Scientist: The target is an EVE domain-containing protein from Roseobacter sp.

Its sequence: MTSWLFLTNLHRARDFLRAGVIRTSGGRSAMLQLPRAGDQVYLYICRRISQSDAFLDLIAYRGTFPDQSVSLNGDTAAARHACRSVDFDTDFRPLFGASDVLSIAKDPKWRLVRMRGITSLPVQDATYINSLQNIEKGYSCDLQTHDMCLL

The starting minibinder: NIPVEEAIRRFEKALKEYKKFFTEAKKKIRDPKLLQLVNAALIAVSGVENLLKKLKKAKSEEDIASYRSRIAGLLYNMRGARRHLEANA

Here is the predicted structure of the unmutated complex.
Amino acid sequence: MTSWLFLTNLHRARDFLRAGVIRTSGGRSAMLQLPRAGDQVYLYICRRISQSDAFLDLIAYRGTFPDQSVSLNGDTAAARHACRSVDFDTDFRPLFGASDVLSIAKDPKWRLVRMRGITSLPVQDATYINSLQNIEKGYSCDLQTHDMCLL
Amino acid sequence: NIPVEEAIRRFEKALKEYKKFFTEAKKKIRDPKLLQLVNAALIAVSGVENLLKKLKKAKSEEDIASYRSRIAGLLYNMRGARRHLEANA
């Protein structure tokens, strides 16, 4: 089983979560075929995207590819793009500051990795993200304001 | 709104306490699942140490805000990790 990092913006990530898919266009469409059934995917928000107040440097969602199928969403030529089903986890605890802790972000080629948009995630990085899922709930309120620096 | 110098002082105080806690926990805990969490927390400690160096050198308000937010997020994870370890160790 391989884990995958998919770079997107928060607006698109929310749409993907709601629809249970990942969609791509252009050069990324071929890369959406690389994951195998059962592989996991992590949606990474690496910067603020146009008028978004989205958190930068955030692993927002985790999911699993249920199968190998990649399809076109073909309502119109203008709306056509590659699409692949993902079973997203509903209880995933987001990782803030991902680039400050993940080994993939320390790779000299990290800039190239971010430009690709889809890449395999090292096992130690998946282990780091998943170890944080065992933390008991109840602390998100302390960090939900613009005063997150007041811990 | 806290001045950056006071934010740094508070971050350094919190980090020192978390680093001590997780370093001691690593010596004591043998449960593999809890050790994974301790190791993740220690990685976050290193992340905050690096971010504090950058924050102290930061010139622009954009960089300052970014580093403060990233530090706060990592400290949030450490707080949750500590509380989980306290409840289960």

Colleague: All structures and outcomes here are predictions, based on scoring a modeled interface rather than on measurement.

Scientist: The first trial is G47→Q, in the binder's helix 2. How does it fare?

Colleague: It is inferior to the start by the score. Glycine only grazes the target's D100, while glutamine rests against it. The binder shifts, and its I43 loses the target's V101 and Y128. Binder L37 trades target I135 for Y128 and S131, and binder Y76 gains a hydrogen bond to the backbone of target R93. The long side chain may push helix 2 out of a better hydrophobic fit.

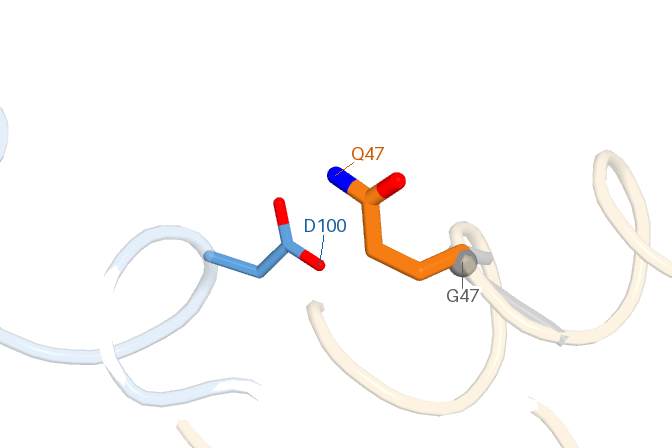
G47→Q beside target D100, with the old binder laid onto the new pose, the old side chain gray, the new one orange and the target's residues blue. The close-ups each come from a single predicted structure, whose polar contacts are dashed; the discussion ignores those that don't recur across predictions.

Scientist: What about H84→Y, in helix 3?

Colleague: By the score, that is inferior too. Histidine lies against the target's N134 and I135 and hydrogen-bonds to the N134 backbone. Tyrosine keeps both neighbors but loses the bond, which suggests that this target loop favors a well-placed polar atom as well as a ring.

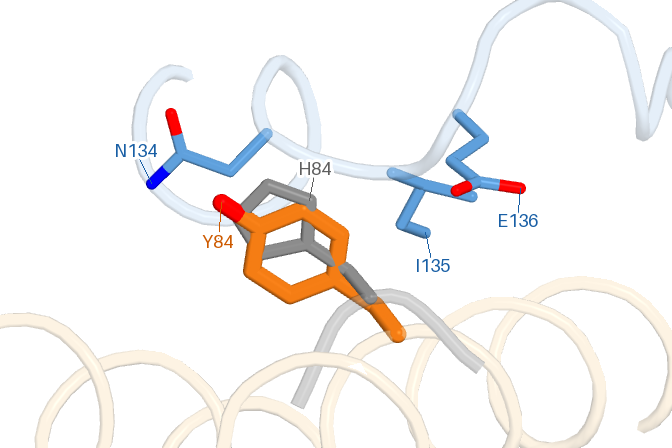
H84→Y with target N134, I135 and E136.

Scientist: And H84→F at the same position?

Colleague: Far inferior to the start by the score. Phenylalanine has no polar atom in its side chain to reproduce histidine's bond to target N134. That may contribute, but the binder cannot be placed reliably, so there are no new contacts to interpret.

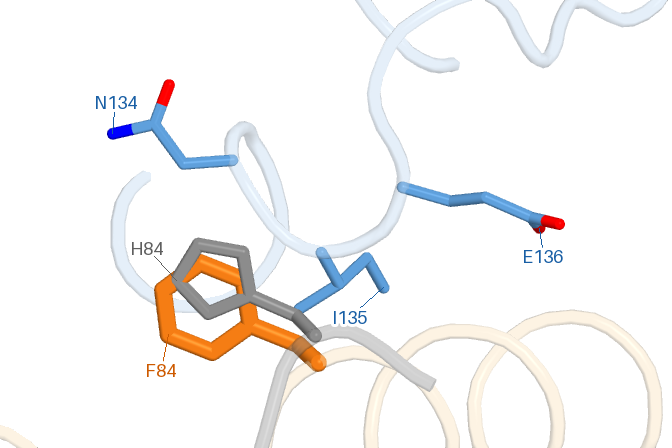
H84→F near target N134, I135 and E136.

Scientist: What does G80→I do, a turn earlier in helix 3?

Colleague: It gives a design inferior by the score. Glycine scarcely reaches the target's I135 and Y139, whereas isoleucine presses against both and against R93. Binder Q36 and S69 gain hydrogen bonds to the target backbone at T127 and F55, but binder L74 loses target V101, and binder Y76 loses target Y139. The added bulk seems to cost more in existing packing than it brings.

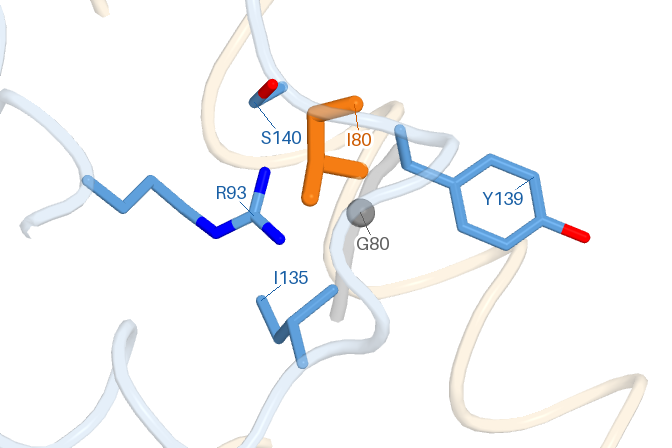
G80→I among target R93, I135, Y139 and S140.

Scientist: Suppose G80→N comes together with I2→M, in the binder's opening loop.

Colleague: The pair is inferior by the score, so the start remains the running best. Position 2 has no lasting target contact either way. Asparagine settles against target I135, where glycine only brushes I135 and Y139. An amide with no hydrogen bond to the target may be unwelcome there, but the two edits cannot be separated.

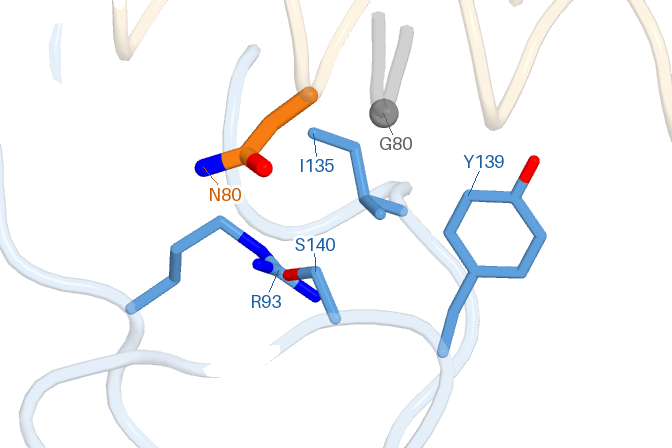
G80→N with target R93, I135, Y139 and S140.

Scientist: How does A41→G, in helix 2, turn out?

Colleague: It is far superior by the score and becomes the running best. Neither alanine nor glycine keeps in touch with the target, so the contacts do not explain the gain. Glycine usually destabilizes a helix, though removing a methyl group might let the binder's helices settle differently.

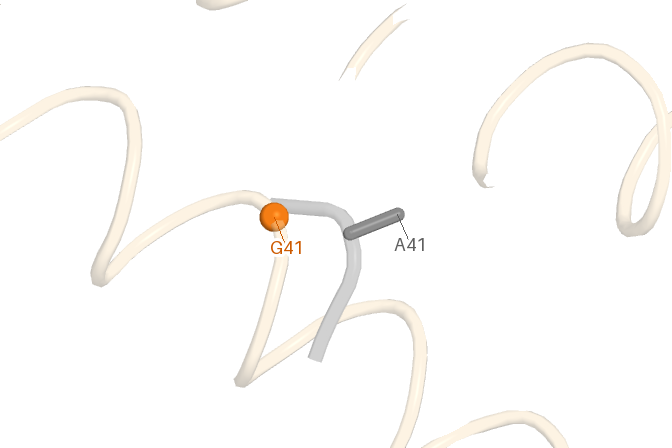
A41→G, with no target residue near enough to draw.

Scientist: With G41 carried forward, what comes of I43→V in the same helix?

Colleague: It is about level with the running best, and I43 stays. The pose shifts, but valine meets the target's V101 and Y128 just as isoleucine does. Both are branched and hydrophobic, and this patch apparently tolerates one carbon fewer.

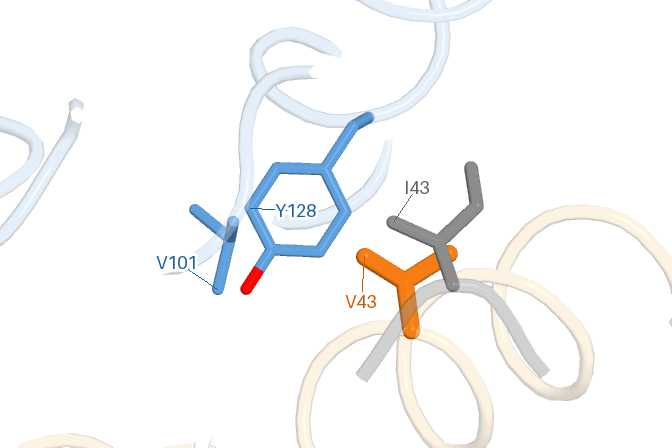
I43→V beside target V101 and Y128.

Scientist: What happens with L74→Y, in helix 3?

Colleague: The result is far inferior by the score. Leucine makes a hydrophobic contact with the target's V101, while the tyrosine variant has no dependable pose. A larger, rigid ring with a polar tip may not fit that space.

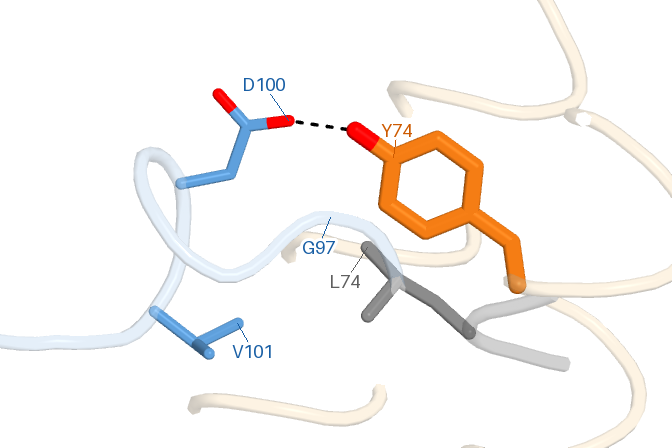
L74→Y near target G97, D100 and V101.

Scientist: And A44→F, back in helix 2?

Colleague: Also far inferior by the score. Alanine just reaches the target's V101 and Y128, and with phenylalanine the prediction settles on no trustworthy arrangement. Those neighbors suit a hydrophobic group chemically, so size is the likelier problem. A light contact need not mean there is room to fill.

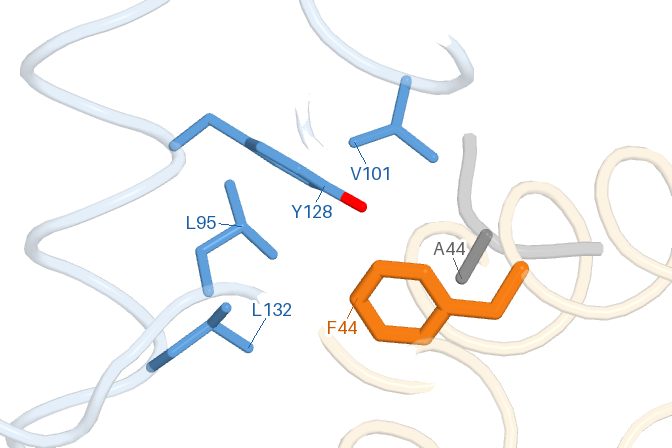
A44→F with target L95, V101, Y128 and L132.

Scientist: How does G47→A compare with the running best?

Colleague: It is superior by the score, and A47 joins G41 in the running best. Alanine turns glycine's glancing contact with target D100 into packing, although binder L74 loses target V101. Alanine also favors a helix. Glutamine reaches D100 too, in the starting design, but loses the packing of binder I43, so a methyl group may be about as much as fits.

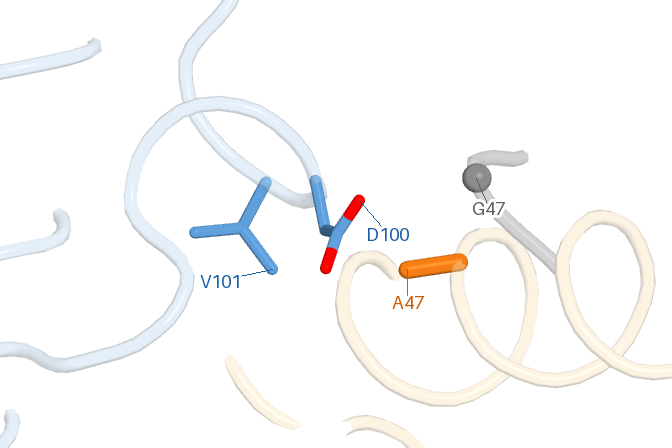
G47→A beside target D100 and V101.

Scientist: What is the effect of Y67→H, in helix 3?

Colleague: The score is essentially unchanged, and the edit is not kept. The binder moves, but neither ring holds a consistent contact with the target, which fits a position that contributes little to the interface.

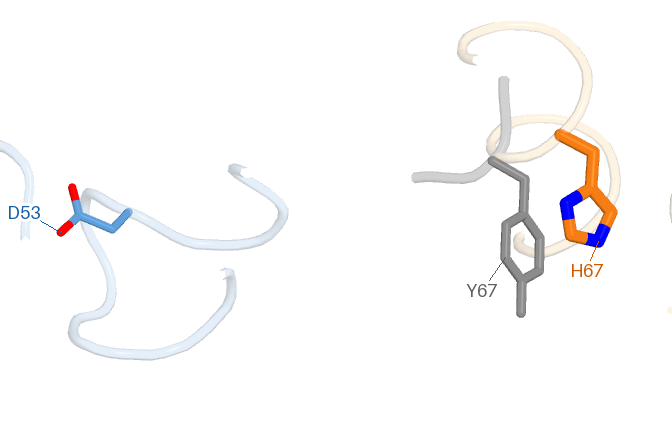
Y67→H with target D53.

Scientist: And E62→I, earlier in that helix?

Colleague: Again comparable, so E62 stays. Replacing a charge with a hydrophobic group is a big chemical change, and the pose does shift, but neither side chain engages the target steadily.

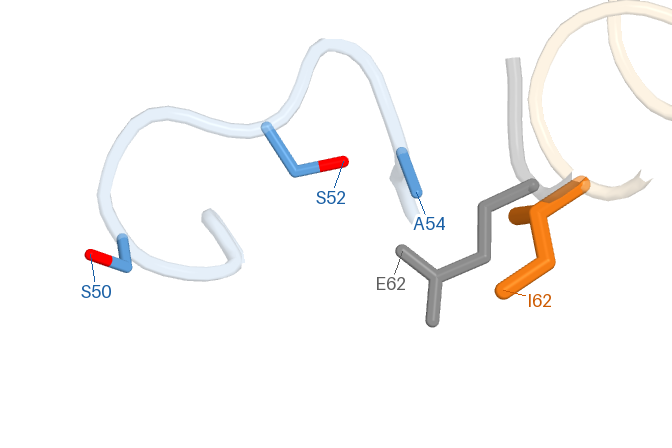
E62→I near target S50, S52 and A54.

Scientist: What do R79→S and R83→M do together in helix 3?

Colleague: They make the design inferior by the score. Neither arginine has a stable target partner, nor does the serine. Methionine lies against target Y139, as binder H84 now does, and binder S66 meets target F55. In the shifted pose, however, binder N77 loses a hydrogen bond to target R93. That loss, or the removal of two positive charges, could outweigh the new packing, and neither edit can be singled out.

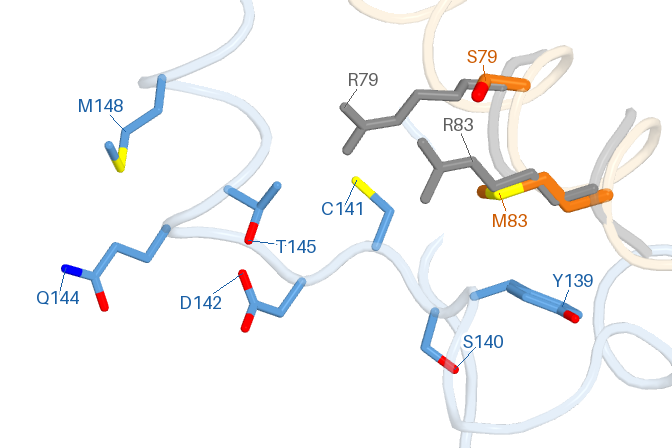
R79→S and R83→M with target residues including Y139, S140, D142 and M148.

Scientist: Where does L75→A, also in helix 3, come out?

Colleague: Inferior to the running best by the score. Leucine has no regular contact with the target, and alanine only skims the target's L150 as the pose shifts. The contacts offer little explanation, though a longer side chain might help support the binder's own shape.

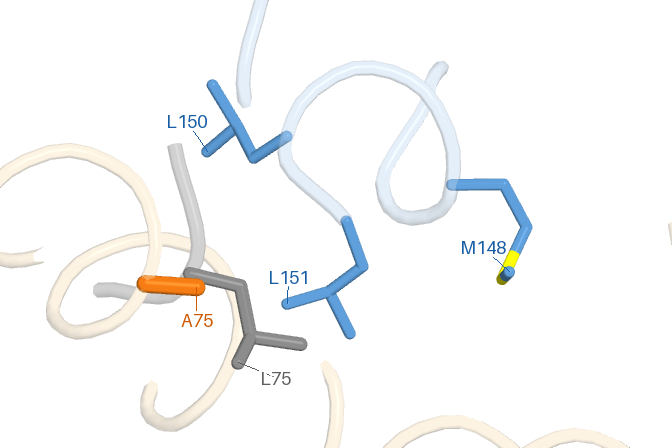
L75→A beside target M148, L150 and L151.

Scientist: What about S66→E, in the same helix?

Colleague: It roughly ties with the running best and is not carried forward. Serine has no persistent partner on the target, while glutamate forms a salt bridge with the target's R47 in a shifted pose. The attraction may only repay the cost of taking water from the charges and ordering two flexible side chains.

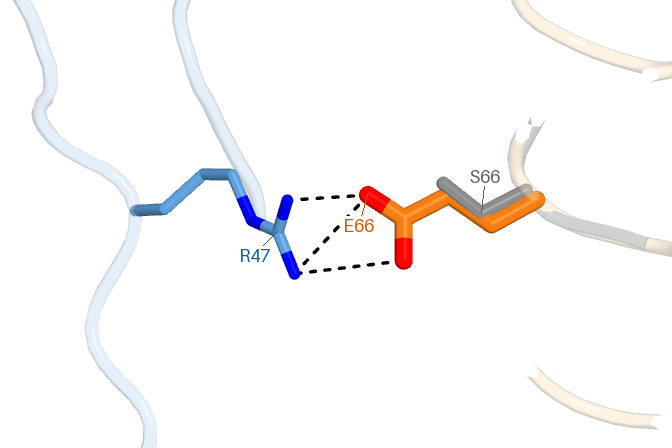
S66→E and target R47, with the old binder laid onto the new pose.

Scientist: How does N1→S, in the opening loop, fare together with N77→D, in helix 3?

Colleague: That combination is superior by the score, and both edits enter the running best. Position 1 has no sustained target contact before or after. At 77, asparagine's hydrogen bond to target R93 becomes a salt bridge, as aspartate adds a negative charge in nearly the same shape. The pose shifts, and binder A72 comes against target L150. The salt bridge is a plausible cause, but no trial isolates it.

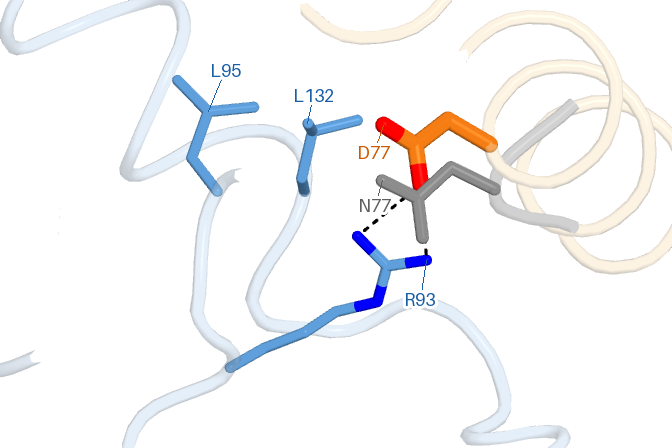
N77→D with target R93, L95 and L132.

Scientist: What follows from L37→R, in helix 2?

Colleague: A design far inferior by the score. Leucine sits against the target's I135, whereas arginine lies on the target's S131 and hydrogen-bonds to its backbone. Binder A40, L74 and Y76 pick up target L132, G97 and R93, respectively, while binder A72 loses target L150. The new contacts apparently cannot make up for the hydrophobic pairings given up.

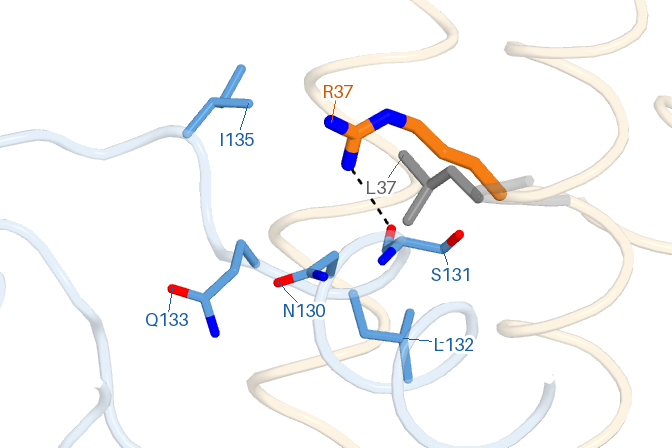
L37→R near target N130, S131, L132, Q133 and I135.

Scientist: How about G80→A, in helix 3?

Colleague: It is on a par with the running best, so G80 remains. Glycine lightly touches target I135, and alanine fits against I135 and E136. Taken with the isoleucine and asparagine trials, this suggests room for a small residue but no reward for filling the space.

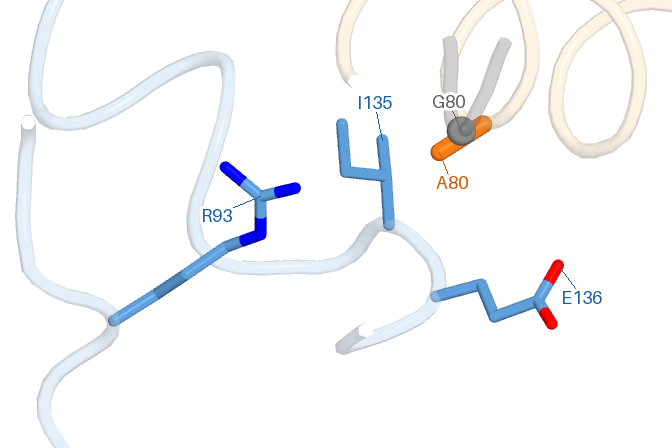
G80→A with target R93, I135 and E136.

Scientist: And L75→R, in that same helix?

Colleague: About equal by the score, and the edit is not kept. Neither residue maintains contact with the target, though binder A72 loses target L150. Since arginine is tolerated where alanine is inferior, length may matter more than hydrophobicity here, although those trials start from different designs.

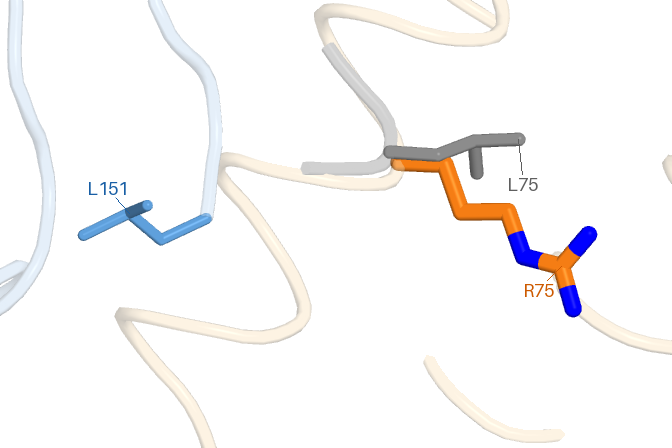
L75→R beside target L151.

Scientist: Which design is the best overall?

Colleague: The one carrying N1→S, A41→G, G47→A and N77→D. It is far superior to the start by the score, and its interface is predicted with confidence.

Its sequence: SIPVEEAIRRFEKALKEYKKFFTEAKKKIRDPKLLQLVNAGLIAVSAVENLLKKLKKAKSEEDIASYRSRIAGLLYDMRGARRHLEANA

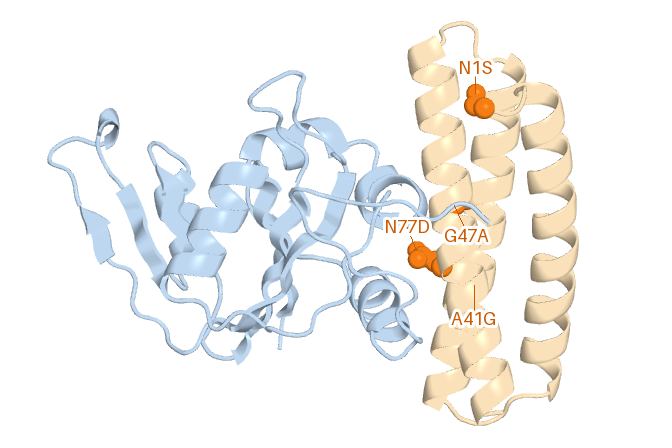
The whole final complex, with the target pale blue, the binder pale orange and the side chains that differ from the start as orange spheres.

Scientist: So what does this target want from a binder?

Colleague: On helix 2, the predictions favor a mostly hydrophobic face of modest bulk. Binder L37 meets target I135, A40 meets target Y128, and Q36 lies against target T127. Isoleucine or valine at 43 covers the target's V101 and Y128, while binder A47 and L51 rest against its D100. Small residues are favored at 44 and 47, as is glycine at 41, for reasons the contacts do not reveal.

On helix 3, they favor complementary charges and hydrogen bonds to the target's loops. In the best design, binder R70, D77 and R83 form salt bridges with target D100, R93 and E136, respectively. Binder Y76 bonds to the backbone of target G138 and lies against Y139, and binder H84 bonds to the backbone of target N134 and lies against I135.

The predictions disfavor large rings at binder positions 44 and 74, a long side chain at 47, bulk at 80, arginine at 37, alanine at 75, and tyrosine or phenylalanine in place of H84. They tend to favor small edits that preserve the existing fit over larger ones that simply add contacts.